# Swapping side chains on an antibody against a metal-sensing repressor

The starting design is an antibody Fv that sits against a helical, positively charged face of a metal-sensing transcriptional repressor from Actinomycetota. All structures and binding outcomes here are computed predictions, with no measured affinities behind them.

Target sequence: MKGKTAVAKNSHALEDQEQLDAVIKRMKRAQGQVAAVVRMLEEGRSCEEVVHQMAAVGKAVNTAAFTLISASLKECLIEDGRDLDQTTEKLQKLFLSLA

Starting design: VH: EVQLVESGGGLVQPGGSLRLSCAASGYTFTDYFINWVRQAPGKGLEWVGRIFPEEDDIQYSGKFKGRFTISADTSKNTAYLQMNSLRAEDTAVYYCARADDDFESGLDVWGQGTLVTVSS VL: DIQMTQSPSSLSASVGDRVTITCRSSQSISKDDPYNSLEWYQQKPGKAPKLLIYKASSLQSGVPSRFSGSGSGTDFTLTISSLQPEDFATYYCFQSDVLTATFGQGTKVEIK

The predicted pose of the binder on its target:
Amino acid sequence: MKGKTAVAKNSHALEDQEQLDAVIKRMKRAQGQVAAVVRMLEEGRSCEEVVHQMAAVGKAVNTAAFTLISASLKECLIEDGRDLDQTTEKLQKLFLSLA
Amino acid sequence: EVQLVESGGGLVQPGGSLRLSCAASGYTFTDYFINWVRQAPGKGLEWVGRIFPEEDDIQYSGKFKGRFTISADTSKNTAYLQMNSLRAEDTAVYYCARADDDFESGLDVWGQGTLVTVSS
Amino acid sequence: DIQMTQSPSSLSASVGDRVTITCRSSQSISKDDPYNSLEWYQQKPGKAPKLLIYKASSLQSGVPSRFSGSGSGTDFTLTISSLQPEDFATYYCFQSDVLTATFGQGTKVEIK
């Protein structure tokens, strides 16, 4: 119970509005790309074309996640650098979950 | 200052190949699409295709039947248009133009264009 | 393929006139695609095109307020409320979504 409360501090919403807006923008692009994949499938486009578009979707989502992770790390280091090892381990886990 | 500069145009024989370059500066290259647009002498604008370099997300007009290939080199902030099996009707000024990646903005910056002439 | 048809192909007008150009898509690209965009461009001889209107009705920064856009679905309009000497040019509509894009054939606005 007590140890779980510290996790909530490290998972706060991103406060840097410029970085948050960048992540939102990239996710909106990914949303459009997913819609495009659905349309390609409904139209009977070739498997090669669809898979190439799906790959672009994956890259867009990963870029957005990397931006979010990087901006969150910056905020954690600026606000509280005392527990750097724990913050680094948490961010490493998040990054690896994108693999 | 945001700037796009096309190069690589010139005279080429039918059936030949040519690669155009679009060098970008003054902005984060990987945050924007680069579009290729052409205009034959005395004619209207024609969309060729586009690339979002960060994701290698590429679309083409179906009109070219796979003769043209778009690519980008993010280390050089440059997009390319590879044109193969060129025909007389490919004679045009070729522009590159950028667009934001959210599809809510237009082609806000254009290059000066580079002329491609396909003639015997 | 989706085609964009502009009307008229050309027109003659005097300074101060109200000018209306229409653009019609052969069909709506998709109601389910939230990223469908309609834009208007101005081009003068020997120059690259210039963006005037995006998202059908939003005025690009630096473009005079005499330019306005309207419409939805398949029918769109560019209006110049009071034509100025610098507005004699060719105007293009452009529709794009995440898979494709198409220019209209253009409308030449000439001095009367």
């Amino acid at each position: 119970m007590k140890g779980k409360t510290a996790v909530a501090k490290n998972s706060h919403a991103l406060e840097d509005q410029e970085q948050l807006d960048a992540v939102i923008k990239r996710m909106k692009r990914a949303q459009g790309q997913v819609a495009a994949v659905v349309r390609m499938l409904e139209e009977g486009r070739s498997c090669e074309e669809v898979v190439h578009q799906m790959a672009a979707v994956g890259k867009a989502v990963n870029t957005a996640a990397f931006t979010l992770i990087s901006a969150s790390l910056k905020e954690c280091l600026i606000e509280d650098g005392r527990d750097l090892d724990q913050t680094t381990e948490k961010l490493q886990k998040l990054f690896l979950s994108l693999a | 200052e945001v700037q796009l500069v096309e190069s690589g145009g010139g005279l080429v024989q039918p059936g030949g190949s040519l690669r155009l370059s679009c060098a970008a500066s003054g902005y984060t290259f990987t945050d924007y699409f680069i579009n290729w647009v052409r205009q034959a002498p005395g004619k209207g604008l024609e969309w060729v295709g586009r690339i979002f370099p960060e994701e290698d997300d590429i679309q083409y007009s179906g009109k070219f039947k796979g003769r043209f290939t778009i690519s980008a080199d993010t280390s050089k902030n440059t997009a390319y248009l590879q044109m193969n099996s060129l025909r007389a009707e490919d004679t045009a000024v070729y522009y590159c133009a950028r667009a934001d990646d959210d599809f809510e903005s237009g082609l806000d910056v254009w290059g000066q264009g580079t002329l491609v002439t396909v003639s015997s | 393929d989706i085609q964009m048809t502009q009307s008229p192909s050309s027109l003659s007008a005097s300074v101060g006139d109200r000018v209306t150009i229409t653009c019609r898509s052969s069909q709506s690209i998709s109601k389910d695609d939230p990223y469908n965009s309609l834009e208007w461009y101005q081009q003068k001889p020997g120059k690259a095109p210039k963006l005037l209107i995006y998202k059908a009705s939003s005025l690009q920064s630096g473009v005079p307020s005499r330019f306005s856009g309207s419409g939805s679905g398949t029918d769109f309009t560019l209006t110049i409320s009071s034509l100025q000497p610098e507005d004699f040019a060719t105007y293009y509509c452009f529709q794009s979504d995440v898979l494709t894009a198409t220019f209209g054939q253009g409308t030449k606005v000439e001095i009367k």

HC and LC mark the antibody's heavy and light chains, each numbered sequentially; residues without either label belong to the target.

The heavy chain supplies mostly acids. HC Glu55 and HC Asp57 form salt bridges with Arg29, while HC Phe33 and HC Phe52 rest against it. HC Asp31 pairs with Arg26, and HC Asp100 and HC Asp101 with Lys25. The light chain covers a less polar stretch around Gly32, Ala36 and Met40, with LC Asp97 bridging to Arg39.

## HC Glu55Asp/Asp101Ser and LC Val98Met

Besides its salt bridge, HC Glu55 hydrogen-bonds to Gln33 and touches Lys59 and Ala60. HC Asp101 pairs with Lys25 and leans on Arg29, and LC Val98 lies over Gly32 and Ala36.

Introduced into this binder, the set is a predicted improvement for binding, and becomes the running best. HC Asp55 keeps the Arg29 and Gln33 bonds with a shorter side chain, HC Ser101 only grazes the target, and LC Met98 covers Gly32 and Gln33. A less floppy acid may help, but this mutant cannot divide the credit.

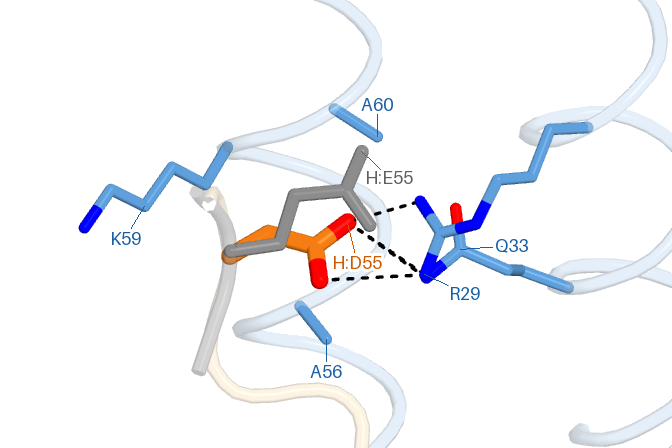
HC Glu55Asp beside Arg29, Gln33 and Lys59, with the old side chain gray, the new one orange and target residues blue. These views use one predicted model apiece and draw its polar contacts as dashes; the text follows the consensus of the predictions, so the two can differ.

## HC Glu54Gly and LC Tyr35Phe/Met98Val

HC Glu54, in CDR-H2, bridges to Arg26 and contacts Lys59 and Thr63. LC Tyr35, in CDR-L1, hydrogen-bonds to Gln31 and the Lys28 backbone. LC Met98 covers Gly32 and Gln33.

If these swaps are engineered in, the target is expected to find an essentially unchanged partner, so the running best stays. HC Gly54 gives up the salt bridge, LC Phe35 trades hydrogen bonds for packing, and LC Val98 adds Ala36. New backbone hydrogen bonds reach Arg26 and Lys59, so gains and losses may cancel.

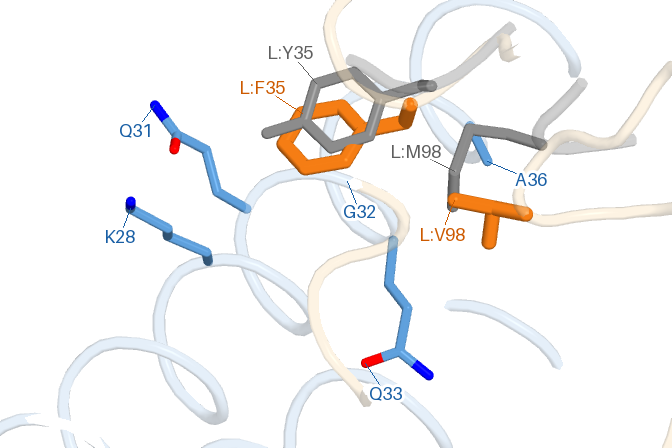
LC Tyr35Phe/Met98Val with Lys28, Gln31, Gly32, Gln33 and Ala36.

## HC Phe52Met

The HC Phe52 ring, in CDR-H2, lies against Arg29.

Predicted binding by this mutant trails that of the running best. Methionine still touches Arg29, and HC Lys65 gains a salt bridge with Glu49. A flat aromatic face probably suits arginine better than a flexible chain does.

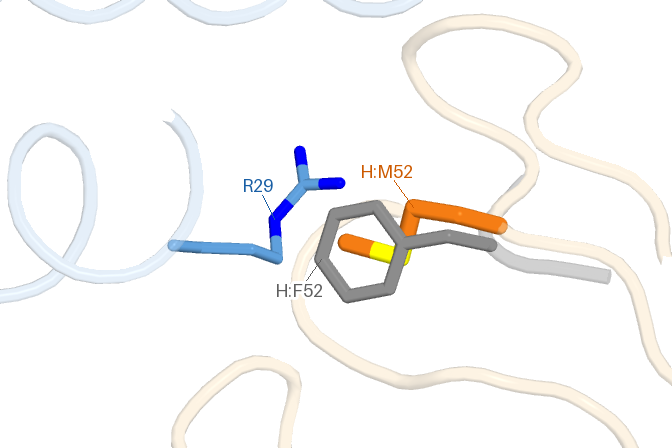
HC Phe52Met next to Arg29.

## HC Asp31Lys

HC Asp31, in CDR-H1, pairs with Arg26.

The swap is a computed setback for binding. Lysine finds no lasting contact with the target. The reversal removes an attraction and adds positive charge near an already positive surface, and either could contribute.

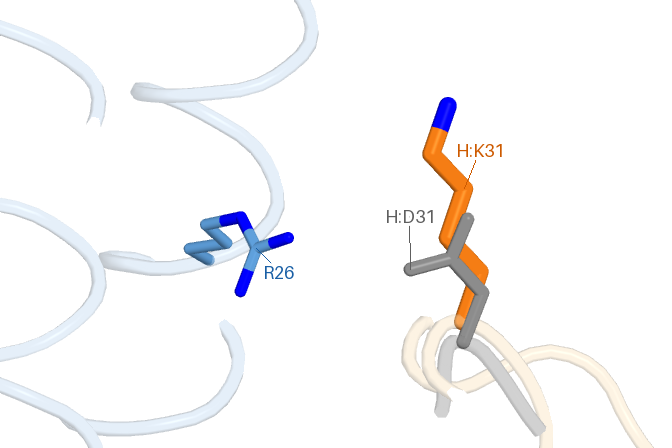
HC Asp31Lys next to Arg26.

## LC Met98Val

LC Met98, in CDR-L3, lies across Gly32 and Gln33.

With this swap alone, the target is predicted to find a looser partner. Valine touches the same residues plus Ala36, so the contacts don't explain the drop. Methionine may simply mold better to the shallow surface at a glycine.

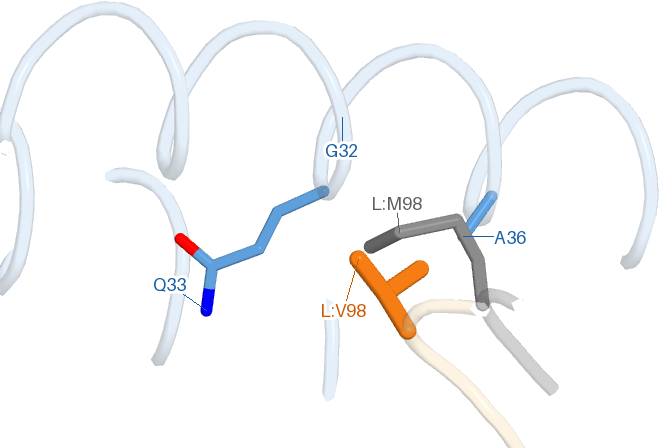
LC Met98Val over Gly32, Gln33 and Ala36.

## HC Ile58Ser/Gln59Thr and LC Leu99Tyr

HC Ile58 and HC Gln59 only brush the target near Gln53, whereas LC Leu99 nestles against Ala36, Arg39 and Met40.

Modelled binding falls far behind that of the running best. No reliable placement emerges for the antibody, leaving no new contacts to interpret. Tyrosine may be too bulky for the leucine's niche, though the heavy-chain swaps could also be responsible.

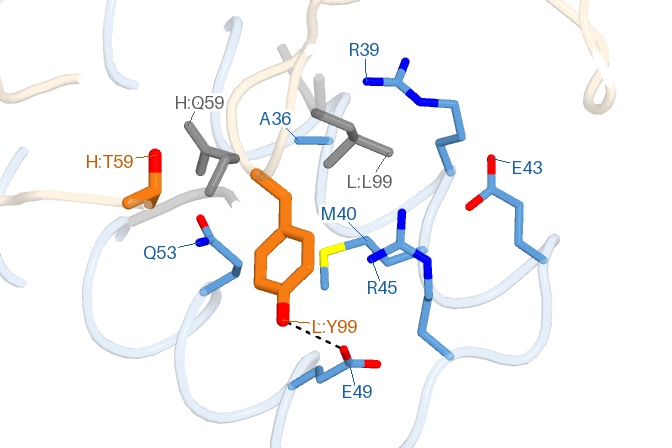
LC Leu99Tyr and HC Gln59Thr with Ala36, Arg39, Met40 and Gln53.

## HC Phe33Tyr

HC Phe33, in CDR-H1, rests against Arg29.

Introduced here, the swap is a predicted improvement, and the mutant takes over as the running best. Tyrosine hydrogen-bonds to Arg29. Its hydroxyl likely gives the arginine another polar partner while preserving the ring's shape.

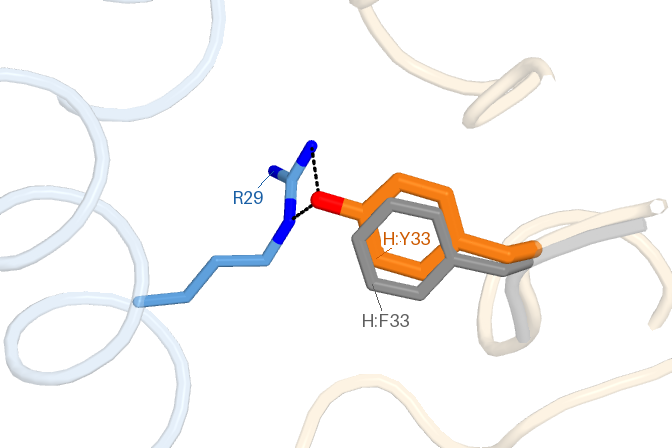
HC Phe33Tyr next to Arg29.

## HC Asp55Phe

HC Asp55 bridges to Arg29, hydrogen-bonds to Gln33 and touches Ala56 and Lys59.

The target is expected to find this mutant a much looser partner. The ring lies against Arg29, Lys59, Ala60 and Thr63, but the polar bonds vanish, as does the HC Asp31 bridge to Arg26. Packing apparently cannot replace a carboxylate here.

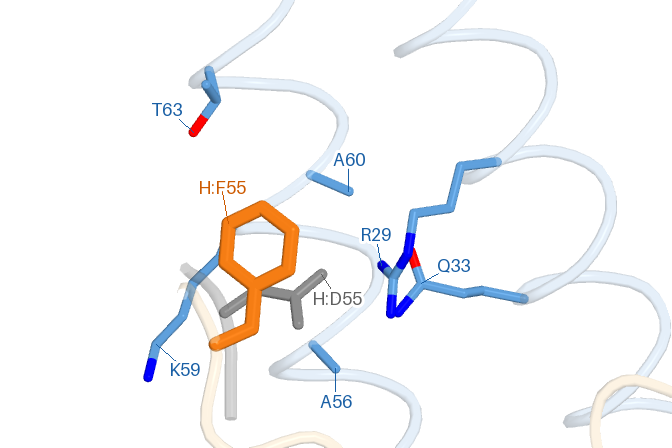
HC Asp55Phe among Arg29, Gln33, Lys59, Ala60 and Thr63.

## HC Asp55Phe and LC Tyr35Phe/Leu99Phe

This mutant replaces the same acid, along with LC Tyr35, which bonds to the Lys28 backbone, and LC Leu99, which meets Ala36, Arg39 and Met40.

Its computed binding trails the running best by a wide margin, and its position on the target is uncertain. HC Asp55Phe could account for that alone, so little can be concluded about the light-chain swaps.

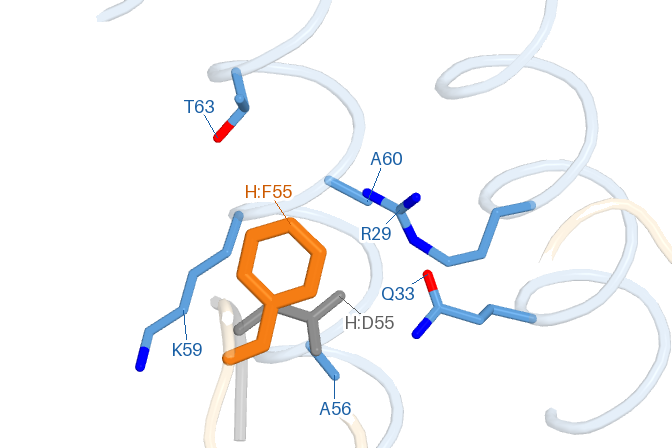
HC Asp55Phe with Arg29, Gln33, Ala56 and Lys59.

## HC Asp55Phe/Asp102Pro and LC Met98Pro

Here the Arg29-facing acid changes together with HC Asp102, which touches Lys25 from CDR-H3, and LC Met98, over Gly32 and Gln33.

The combination is a large predicted setback. HC Phe55 meets Lys59 and Ala60, HC Pro102 loses touch with the target, and LC Pro98 retains only Gly32. Arg29 gains a backbone bond from HC Asp100 but loses HC Tyr33 and HC Asp57 as well as the replaced acid, a likely source of the damage.

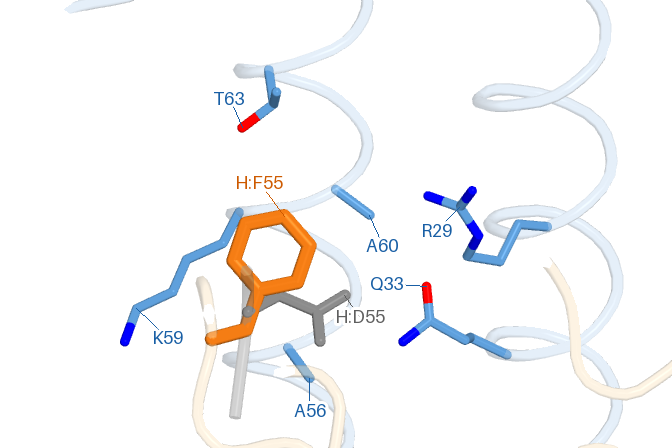
HC Asp55Phe near Arg29, Lys59 and Ala60.

## HC Ala99Leu and LC Lys31Leu/Tyr35Phe

Neither HC Ala99, in CDR-H3, nor LC Lys31, in CDR-L1, touches the target consistently. LC Tyr35 bonds to the Lys28 backbone and sits over Gly32.

With these swaps engineered in, the target is predicted to find a tighter partner, making this the running best. Both leucines stay clear of the target, while LC Phe35 lies along Lys28, Arg29 and Gly32. HC Asp102 gains a salt bridge with Lys25, and HC Asp31 loses its own with Arg26. Ring packing, loop shape or shedding a positive charge could each help; none is tested alone.

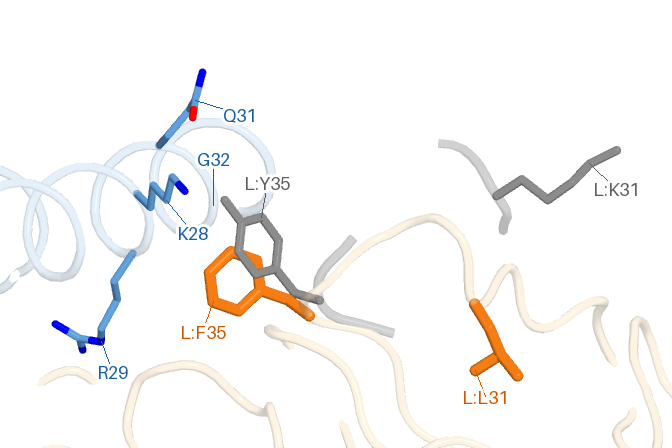
LC Lys31Leu/Tyr35Phe with Lys28, Arg29, Gln31 and Gly32.

## HC Asp55Tyr

HC Asp55 still holds Arg29 and Gln33 and touches Lys59.

Modelled binding by this mutant lags far behind the running best. Tyrosine hydrogen-bonds to Arg29, but the salt bridge goes, along with those from HC Asp56 to Lys59 and LC Asp97 to Arg39. A hydroxyl on a bulky ring seems a poor substitute for a compact charge.

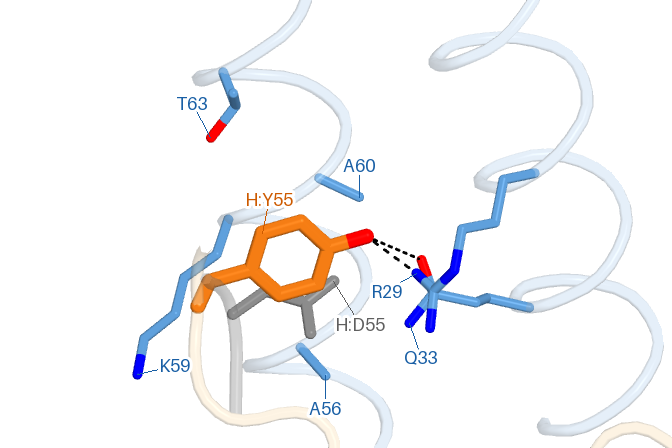
HC Asp55Tyr among Arg29, Gln33, Lys59 and Ala60.

## HC Tyr33Arg

HC Tyr33 hydrogen-bonds to Arg29.

The swap is a major computed setback. The new arginine sits close to Arg29, which exchanges HC Asp55 and HC Asp57 for HC Glu54, HC Ser101 and HC Asp102. Repulsion probably pushes it from its favored arrangement.

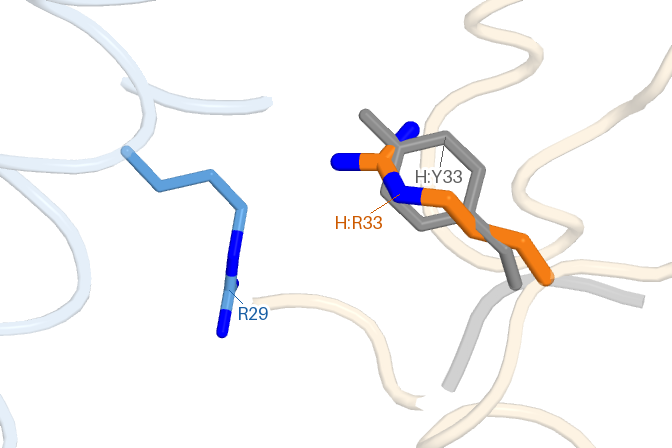
HC Tyr33Arg next to Arg29.

## HC Phe52Ala/Asp57Glu and LC Phe35Tyr

HC Phe52 and LC Phe35 both contact Arg29. HC Asp57 bridges to it and hydrogen-bonds to Gln33 and Gln53.

The target is expected to find a far looser partner here. HC Glu57 preserves the acid's bonds and LC Tyr35 bonds to the target backbone, but HC Ala52 hardly reaches Arg29, and HC Asp102 loses its Lys25 bridge. The missing ring is a plausible cause, given the methionine result, though it is not isolated.

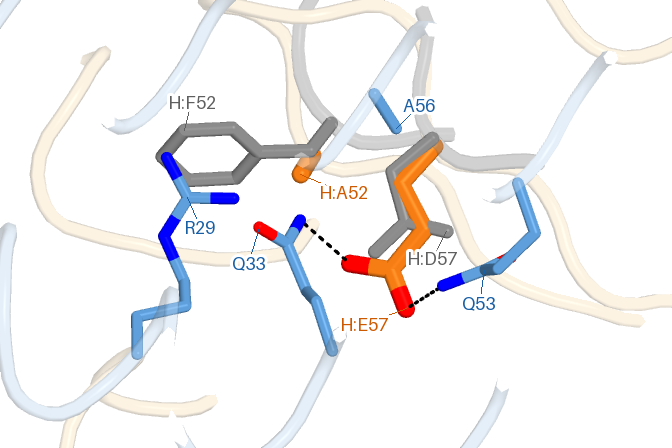
HC Phe52Ala/Asp57Glu with Arg29, Gln33, Gln53 and Ala56.

## HC Glu54Asp/Asp55Ser/Ser101Arg

HC Glu54 pairs with Arg26 and touches Thr63, HC Asp55 holds Arg29 and Gln33, and HC Ser101 skims Lys25 and Arg29.

Predicted binding falls well short of the running best, by a large margin. HC Asp54 keeps Arg26, but HC Ser55 touches only Lys59, and HC Arg101 brings positive charge near Arg26. Lys25 loses HC Asp100 and HC Asp102 while gaining HC Glu104. Removing an acid and adding a base probably both hurt.

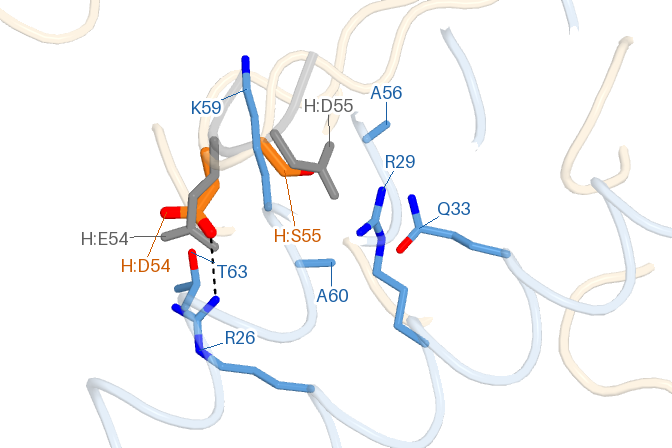
HC Glu54Asp/Asp55Ser with Arg26, Arg29, Gln33, Lys59 and Thr63.

## What this target wants

The best design carries HC Phe33Tyr/Glu55Asp/Ala99Leu/Asp101Ser and LC Lys31Leu/Tyr35Phe/Val98Met. It has a confidently modelled interface and is predicted to bind far better than the start.

Final design: VH: EVQLVESGGGLVQPGGSLRLSCAASGYTFTDYYINWVRQAPGKGLEWVGRIFPEDDDIQYSGKFKGRFTISADTSKNTAYLQMNSLRAEDTAVYYCARLDSDFESGLDVWGQGTLVTVSS VL: DIQMTQSPSSLSASVGDRVTITCRSSQSISLDDPFNSLEWYQQKPGKAPKLLIYKASSLQSGVPSRFSGSGSGTDFTLTISSLQPEDFATYYCFQSDMLTATFGQGTKVEIK

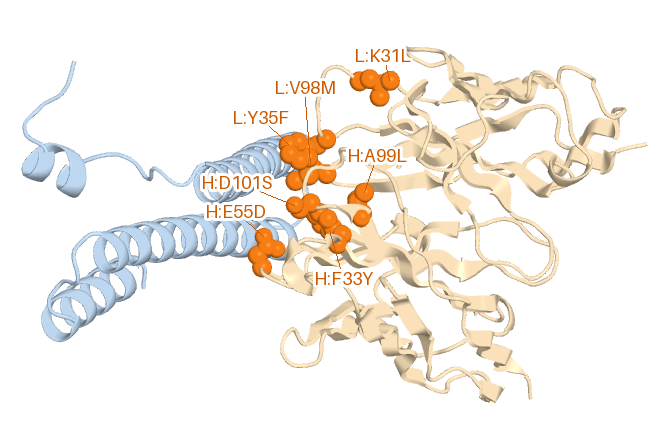
The whole final complex, with the target pale blue, the binder pale orange and side chains that differ from the start as orange spheres.

The predictions favor surrounding Arg29 with acids and rings: HC Asp55 and HC Asp57 for salt bridges, HC Tyr33 for a hydrogen bond and HC Phe52 for a flat face. Further out, HC Glu54 meets Arg26, HC Asp56 meets Lys59, HC Asp100 and HC Asp102 meet Lys25, and LC Asp97 meets Arg39, though none is tested alone.

Along the stretch from Gly32 to Met40, the favored design uses nonpolar side chains: LC Phe35, LC Met98 and LC Leu99. Only the methionine has support from a single swap.

The predictions argue against replacing HC Asp55 with an uncharged residue, removing the HC Phe52 ring, or aiming positive charge at Arg26 and Arg29.